# Swapping side chains on a minibinder for YqfO

The target is the NIF3/CutA domain of Bacillus subtilis YqfO: MVQISFYVPEIDLEIVKNAMFDAGAGRYNNYEQCAWQTIGMGQFKPIGDAHPTIGLLDKLEVIKEYKVEMICTDDHLPRALEAMKFAHPYEEIAYTVIKMENQ

The starting design is a 71-residue minibinder: MRFNLDNFNREQRREVRFYARMYRKLTSAMYLLLRRKVRNGEISRREGKRQFRKHQRRMRRKFRKAIEELQ

This is the structural model for those sequences.
């Protein structure tokens, strides 16, 4: 069992979540579509040879976005990540996968 | 989106079908979402069409990249 975390703009939030649910993420016992989300402010500063979709080189950008967390079994994880990457609006996606201790 | 499956083995065809299904579902979901936002006055009809075209260009690019990686 793992937890998947990623960040996504509001307009794409439900699209990406549902793609991952369809791939098997967010299932626990008799529950499905399990996720937690929070609105927040992400930030980044494009540097060097960056080709930013948003913002200007060497200038700090602060944007509104959602952090999404959902659990996933190890057998569904490859498909869930493929679905997330396919549905996500960005080509470079900040995400984490954390192994959970099953009590 | 149309593609020739005769150039793929059984396992590759399974992958192509997975991405094609996602392409179709995500296209429909985004269309309905944007249509709702326009109906609710959250965005203009012109902005909705712009966002949908942007989404479709992205989905076609990602689909082609996924298929090319199978070959």
């Amino acid at each position: 069992m793992v937890q998947i975390s990623f960040y996504v703009p509001e307009i794409d939030l439900e699209i990406v979540k549902n793609a991952m649910f369809d791939a098997g993420a967010g299932r626990y016992n008799n529950y499905e579509q399990c996720a937690w989300q929070t609105i927040g402010m992400g930030q980044f500063k494009p540097i060097g040879d960056a080709h930013p979709t948003i913002g200007l080189l060497d200038k700090l950008e602060v944007i509104k976005e959602y952090k999404v967390e959902m659990i996933c079994t190890d057998d569904h994880l490859p498909r869930a990540l493929e679905a997330m990457k396919f549905a996500h609006p960005y080509e470079e996606i900040a995400y984490t996968v954390i192994k959970m201790e099953n009590q | 989106m149309r593609f020739n499956l005769d150039n793929f083995n059984r396992e590759q065809r399974r992958e192509v079908r997975f991405y094609a299904r996602m392409y179709r579902k995500l296209t429909s979901a985004m269309y309905l979402l944007l249509r709702r936002k326009v109906r609710n006055g959250e965005i203009s009809r012109r902005e909705g069409k712009r966002q949908f075209r942007k989404h479709q260009r992205r989905m076609r690019r990602k689909f082609r990249k996924a298929i090319e990686e199978l070959q």

The binder's two helices face a largely helical site. On the target, one helix supplies I11, D12, I15, N18 and D22, another supplies R79, E82, A83, K85, F86 and A87, and a loop runs from H88 to E91.

All structures and binding effects here are predicted by computer, not measured. Each round swaps binder residues in the template, the best design so far, and the swaps carry forward only when the variant becomes the new template.

## Round 1: K to R at position 65

Q: K65, on the second helix, only grazes target E91. What does R predict for target engagement?

A: Probably no change. R65 forms a salt bridge with E91, but an exposed charge pair may gain little over contact with water.

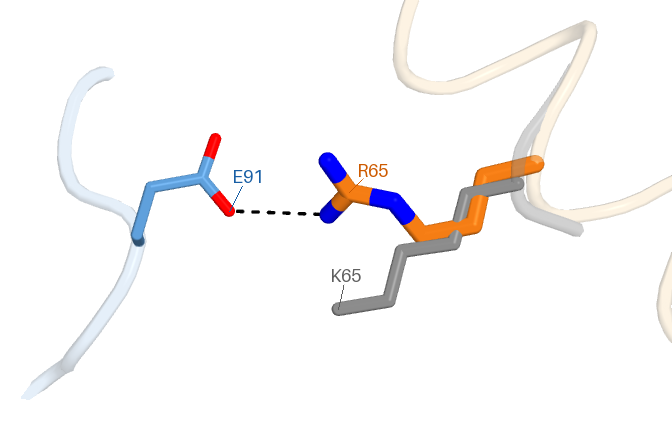
K to R at position 65 beside E91, with the old side chain gray, the new one orange and target residues blue. Only one of the repeated predictions is pictured each time, with dashes for its possible hydrogen bonds; the discussion ignores those that don't recur across predictions.

## Round 2: M to Y at position 22

Q: M22, on the first helix, rests against target A83 and F86. What is the predicted effect of Y on binding?

A: Strongly negative. Y22 keeps both contacts and adds hydrogen bonds to target D22 and the backbone of target A19 and A23. Those gains don't explain the loss; perhaps a rigid, polar-tipped ring fits less comfortably than flexible methionine.

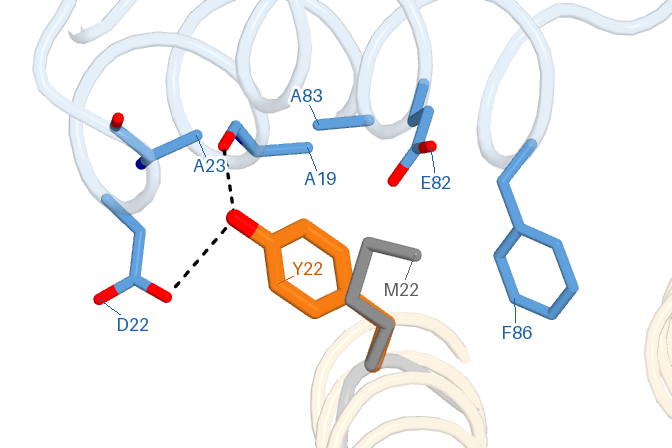
M to Y at position 22, with target A19, D22, A23, E82, A83 and F86.

## Round 3: E to D at position 15, Y to A at 19, F to Y at 63

Q: E15 pairs with target R79, while Y19 and F63 lie against target F86. Is this variant a predicted upgrade or downgrade?

A: A large downgrade. D15 keeps the salt bridge and A19 still meets F86, but Y63 hardly reaches it and binder Y23 loses it. Thinner cover around F86 may be responsible, though no single swap can be blamed.

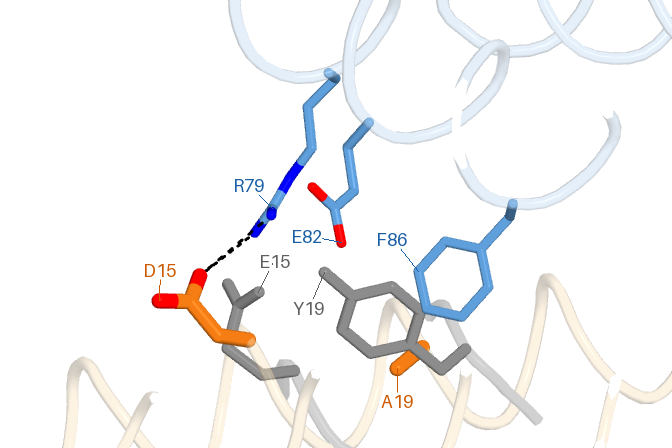
E to D at position 15 and Y to A at 19, with target R79, E82 and F86.

## Round 4: A to Q at position 29

Q: A29, on the first helix, just brushes target I15. Is Q expected to give the target a stronger partner?

A: Yes, a stronger one, and this becomes the template. Q29 lightly touches target I15 and N18. A longer polar side chain may suit this mixed surface, although such faint contacts explain little.

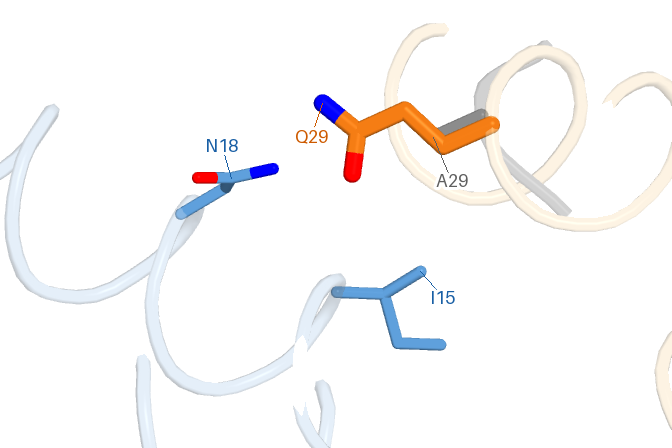
A to Q at position 29, with target I15 and N18.

## Round 5: K to M at position 62

Q: K62, on the second helix, leans on target F86 and hydrogen-bonds to the backbone of target K85, H88 and Y90. Is M predicted to improve binding, or is it a liability?

A: A serious liability. M62 keeps the F86 contact but loses the hydrogen bonds. Lysine's charged tip probably caps the carbonyl oxygens where the target helix ends, which methionine cannot do. Binder R58 shifts from target D12 to nearby backbone, evidently without compensating.

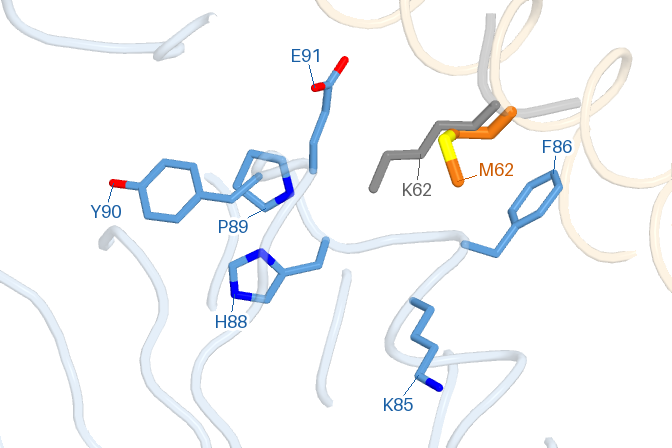
K to M at position 62, with target K85, F86 and H88 through E91.

## Round 6: E to Q at position 15, F to D at 18, F to W at 63

Q: E15 and F18 both meet target R79, and F63 meets target F86. Is modelled binding better, worse or the same?

A: Worse. The binder shifts, and none of the new residues holds a steady contact. Losing a charge pair and ring packing together is a plausible cause, but their shares cannot be separated.

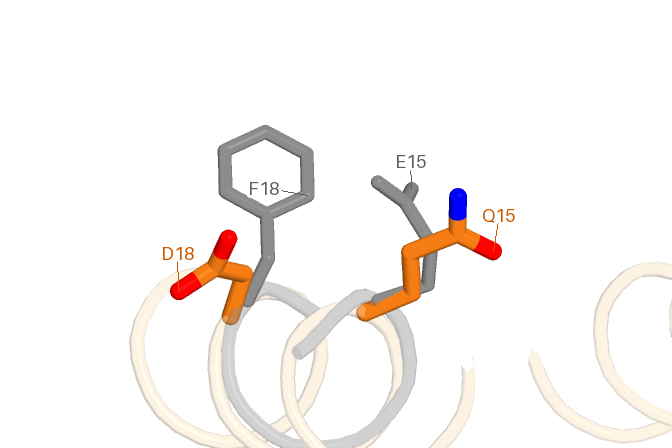
F to D at position 18 and E to Q at 15, with the old binder laid onto the new pose and no target residue near enough to draw.

## Round 7: R to F at position 13

Q: R13, on the first helix, has no lasting target contact. What would you predict for engagement with F there?

A: Probably no change. F13 makes none either, so the position seems to lie outside the interface.

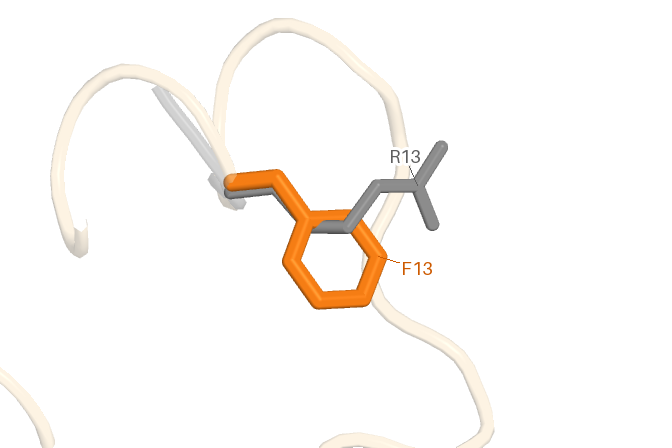
R to F at position 13, with no target residue near enough to draw.

## Round 8: F to W at position 18

Q: F18, on the first helix, lies against target R79. What is the computed effect of W on binding?

A: Positive, making this the new template. W18 spreads across target R79, E82 and A83, and its larger ring likely covers more of their nonpolar carbons. Binder Y19 and Q29 also gain hydrogen bonds, to target E82 and N18 respectively.

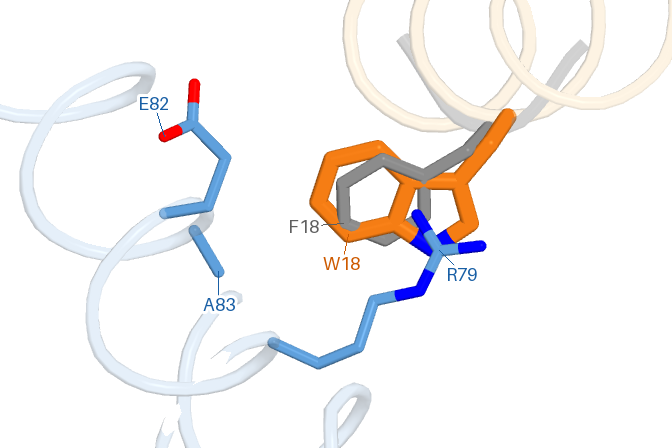
F to W at position 18, with target R79, E82 and A83.

## Round 9: W to E at position 18

Q: W18 covers target R79, E82 and A83. For predicted binding, is E an upgrade or a downgrade?

A: A downgrade. E18 finds no steady partner, even with positive R79 nearby. This patch appears to favor a broad ring over a negative charge.

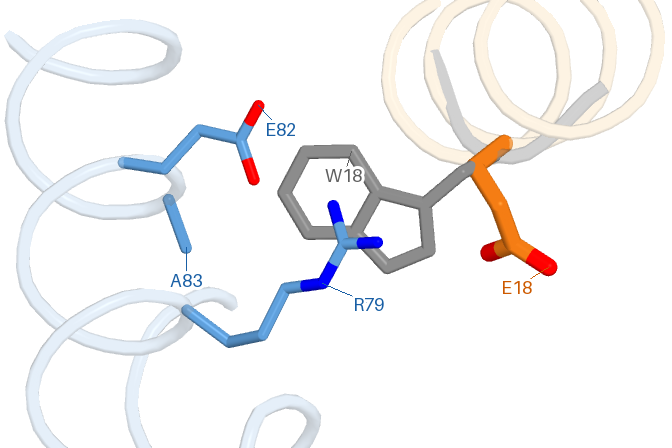
W to E at position 18, with target R79, E82 and A83.

## Round 10: Y to R at position 19

Q: Y19, on the first helix, packs against target E82 and F86 and hydrogen-bonds to E82. Does R make a stronger partner in the model?

A: No, a much weaker one. R19 forms a salt bridge with E82, but leaves F86 and sits near positive target R79. Lost packing and charge repulsion probably outweigh the new pair.

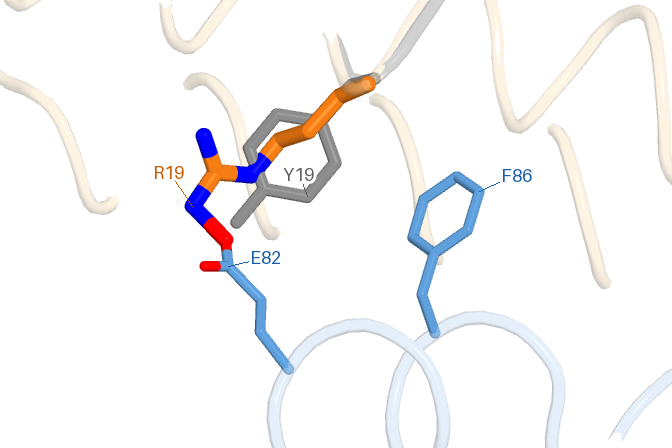
Y to R at position 19, with target E82 and F86.

## Round 11: Y to H at position 23

Q: Y23, a helical turn further along, also touches target F86. Should we expect H to improve binding or be a liability?

A: Neither; it is predicted to be neutral. H23 still packs against F86, so a smaller ring seems sufficient.

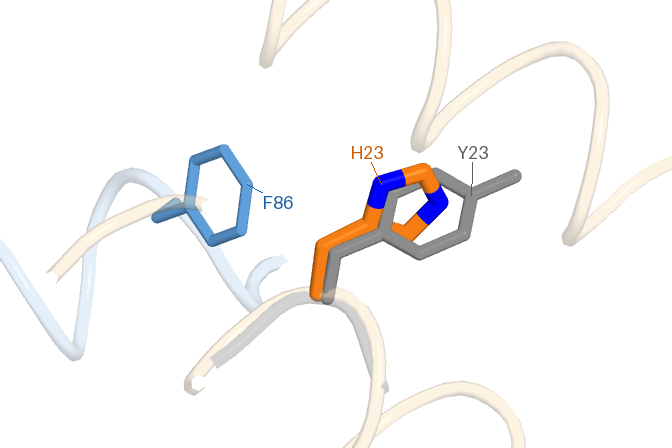
Y to H at position 23, with target F86.

## Round 12: M to R at position 59

Q: M59, on the second helix, rests on target F86. With R, is predicted binding better, worse or the same?

A: About the same. R59 packs against target F86 and A87 and hydrogen-bonds to their backbone. Binder R58 loses its salt bridge with target D12, so gains and losses may cancel.

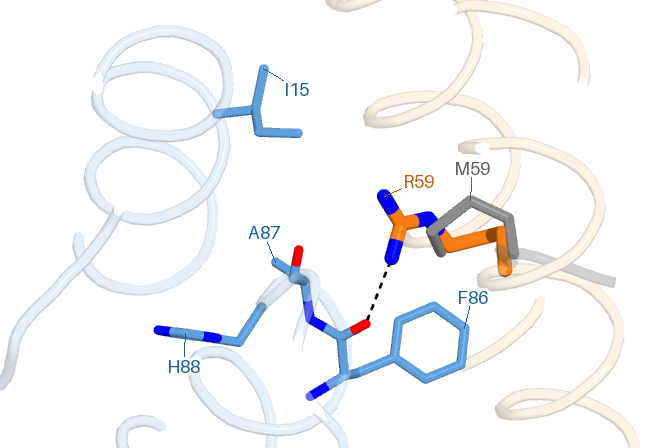
M to R at position 59, with target I15, F86, A87 and H88.

## Round 13: L to Q at position 34, R to Q at 58, K to T at 62

Q: L34 touches target I11, R58 meets target D12 and P89, and K62 bonds to the backbone around target F86. What is your prediction for engagement?

A: Probably far weaker. The model cannot place this variant reliably, so its contacts are unknown. Losing K62 is a reasonable suspect given round 5, but the other swaps may contribute.

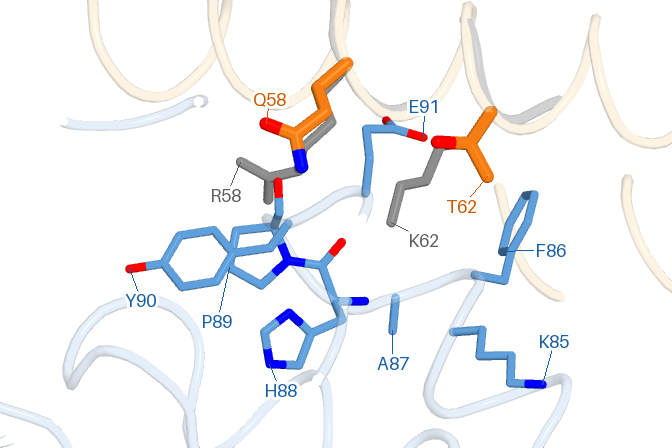
R to Q at position 58 and K to T at 62, laid onto the template's pose beside target K85 through E91.

## Round 14: R to I at position 61

Q: R61, on the second helix, forms a salt bridge with target E91. What is the expected effect of I on binding?

A: Neutral. I61 has no stable contact, while binder M30 picks up target I15. The bridge to E91 seems dispensable.

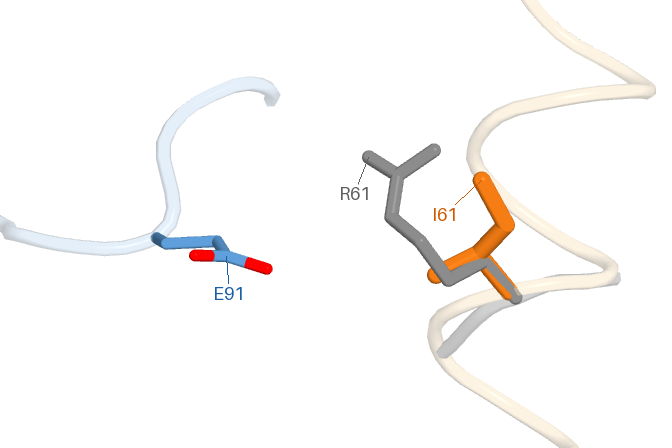
R to I at position 61, with target E91.

## Round 15: W to R at position 18, L to F at 26, R to Y at 61

Q: W18 covers target R79, E82 and A83, L26 nestles among target I15, F86 and A87, and R61 pairs with target E91. Is this a predicted upgrade or downgrade?

A: A downgrade. R18 pairs with E82 but lies against like-charged R79, F26 adds contact with target A19, and Y61 rests on E91. Losing tryptophan could explain the result, as in round 9, though this round does not isolate it.

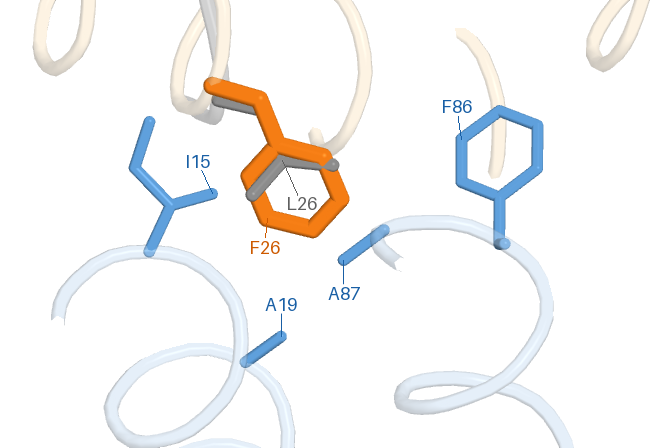
L to F at position 26, with target I15, A19, F86 and A87.

## Round 16: R to Y at position 61

Q: The template's R61 pairs with target E91. Is Y alone expected to give the target a stronger partner?

A: No, an equivalent one. Y61 packs against E91 and hydrogen-bonds to it. Position 61 looks tolerant, which points to the swaps at 18 or 26 for the previous loss.

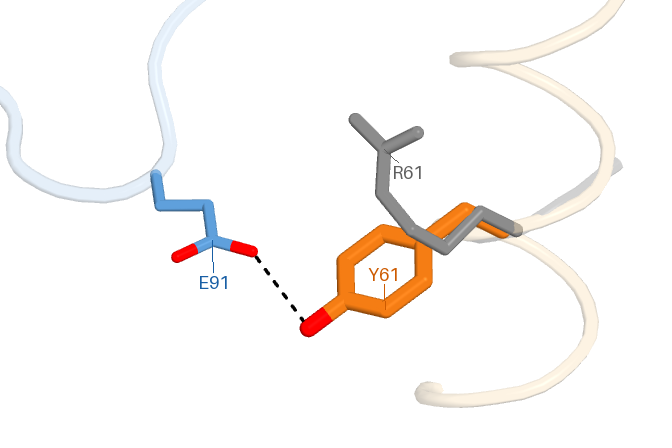
R to Y at position 61, with target E91.

## Round 17: R to Y at position 58

Q: R58, on the second helix, pairs with target D12 and leans on target P89. Does Y improve modelled binding, or is it a liability?

A: Neither; it's neutral. Y58 hydrogen-bonds to D12 and still meets P89, apparently doing both jobs without a charge.

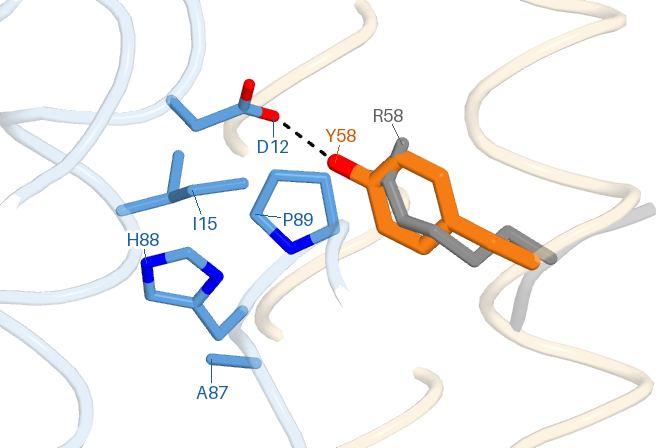
R to Y at position 58, with target D12, I15, A87, H88 and P89.

## Round 18: R to F at position 13, L to I at 26, H to Y at 55

Q: R13 has no steady contact, L26 sits among target I15, F86 and A87, and H55 skims I15. Is predicted binding better, worse or the same?

A: Better, and this becomes the template. F13 still has no partner, I26 keeps leucine's contacts, and Y55 skims target D12 and I15. Binder M30 gains I15, while R61 loses target E91. The swap at 13 was neutral on an earlier template, so a subtly better fit at 26 or 55 seems likelier, but neither is tested alone.

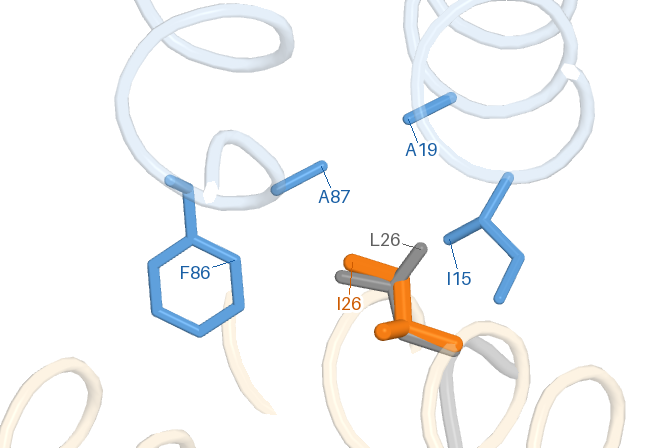
L to I at position 26, with target I15, A19, F86 and A87.

## The resulting design

The best design overall comes from round 18: MRFNLDNFNREQFREVRWYARMYRKITSQMYLLLRRKVRNGEISRREGKRQFRKYQRRMRRKFRKAIEELQ

It carries F13, W18, I26, Q29 and Y55. It is predicted to bind far better than the start, and its interface is modelled with confidence.

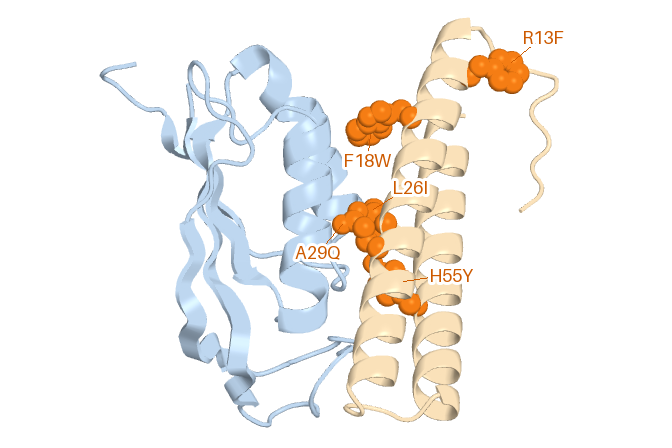
The whole final complex, with the target pale blue, the binder pale orange and side chains that differ from the start as orange spheres.

## What this target wants

The predictions favor a largely nonpolar collar around target F86, built from binder Y19, M22, Y23, I26, M59 and F63, with M30 and L33 extending the packing toward target I11 and I15. They favor lysine at 62 to bond with the backbone at the helix end, tryptophan at 18 across target R79, E82 and A83, and glutamine at 29 near target I15 and N18.

Binder E15 and K25 pair with target R79 and D22, though neither is tested alone. Positions 13, 23, 58, 59, 61 and 65 tolerate the single swaps tried.

The predictions argue against tyrosine at 22, arginine at 19, a charged residue at 18 and giving up lysine at 62. At this site, an added salt bridge or hydrogen bond is no guarantee of better predicted binding, especially when it costs packing.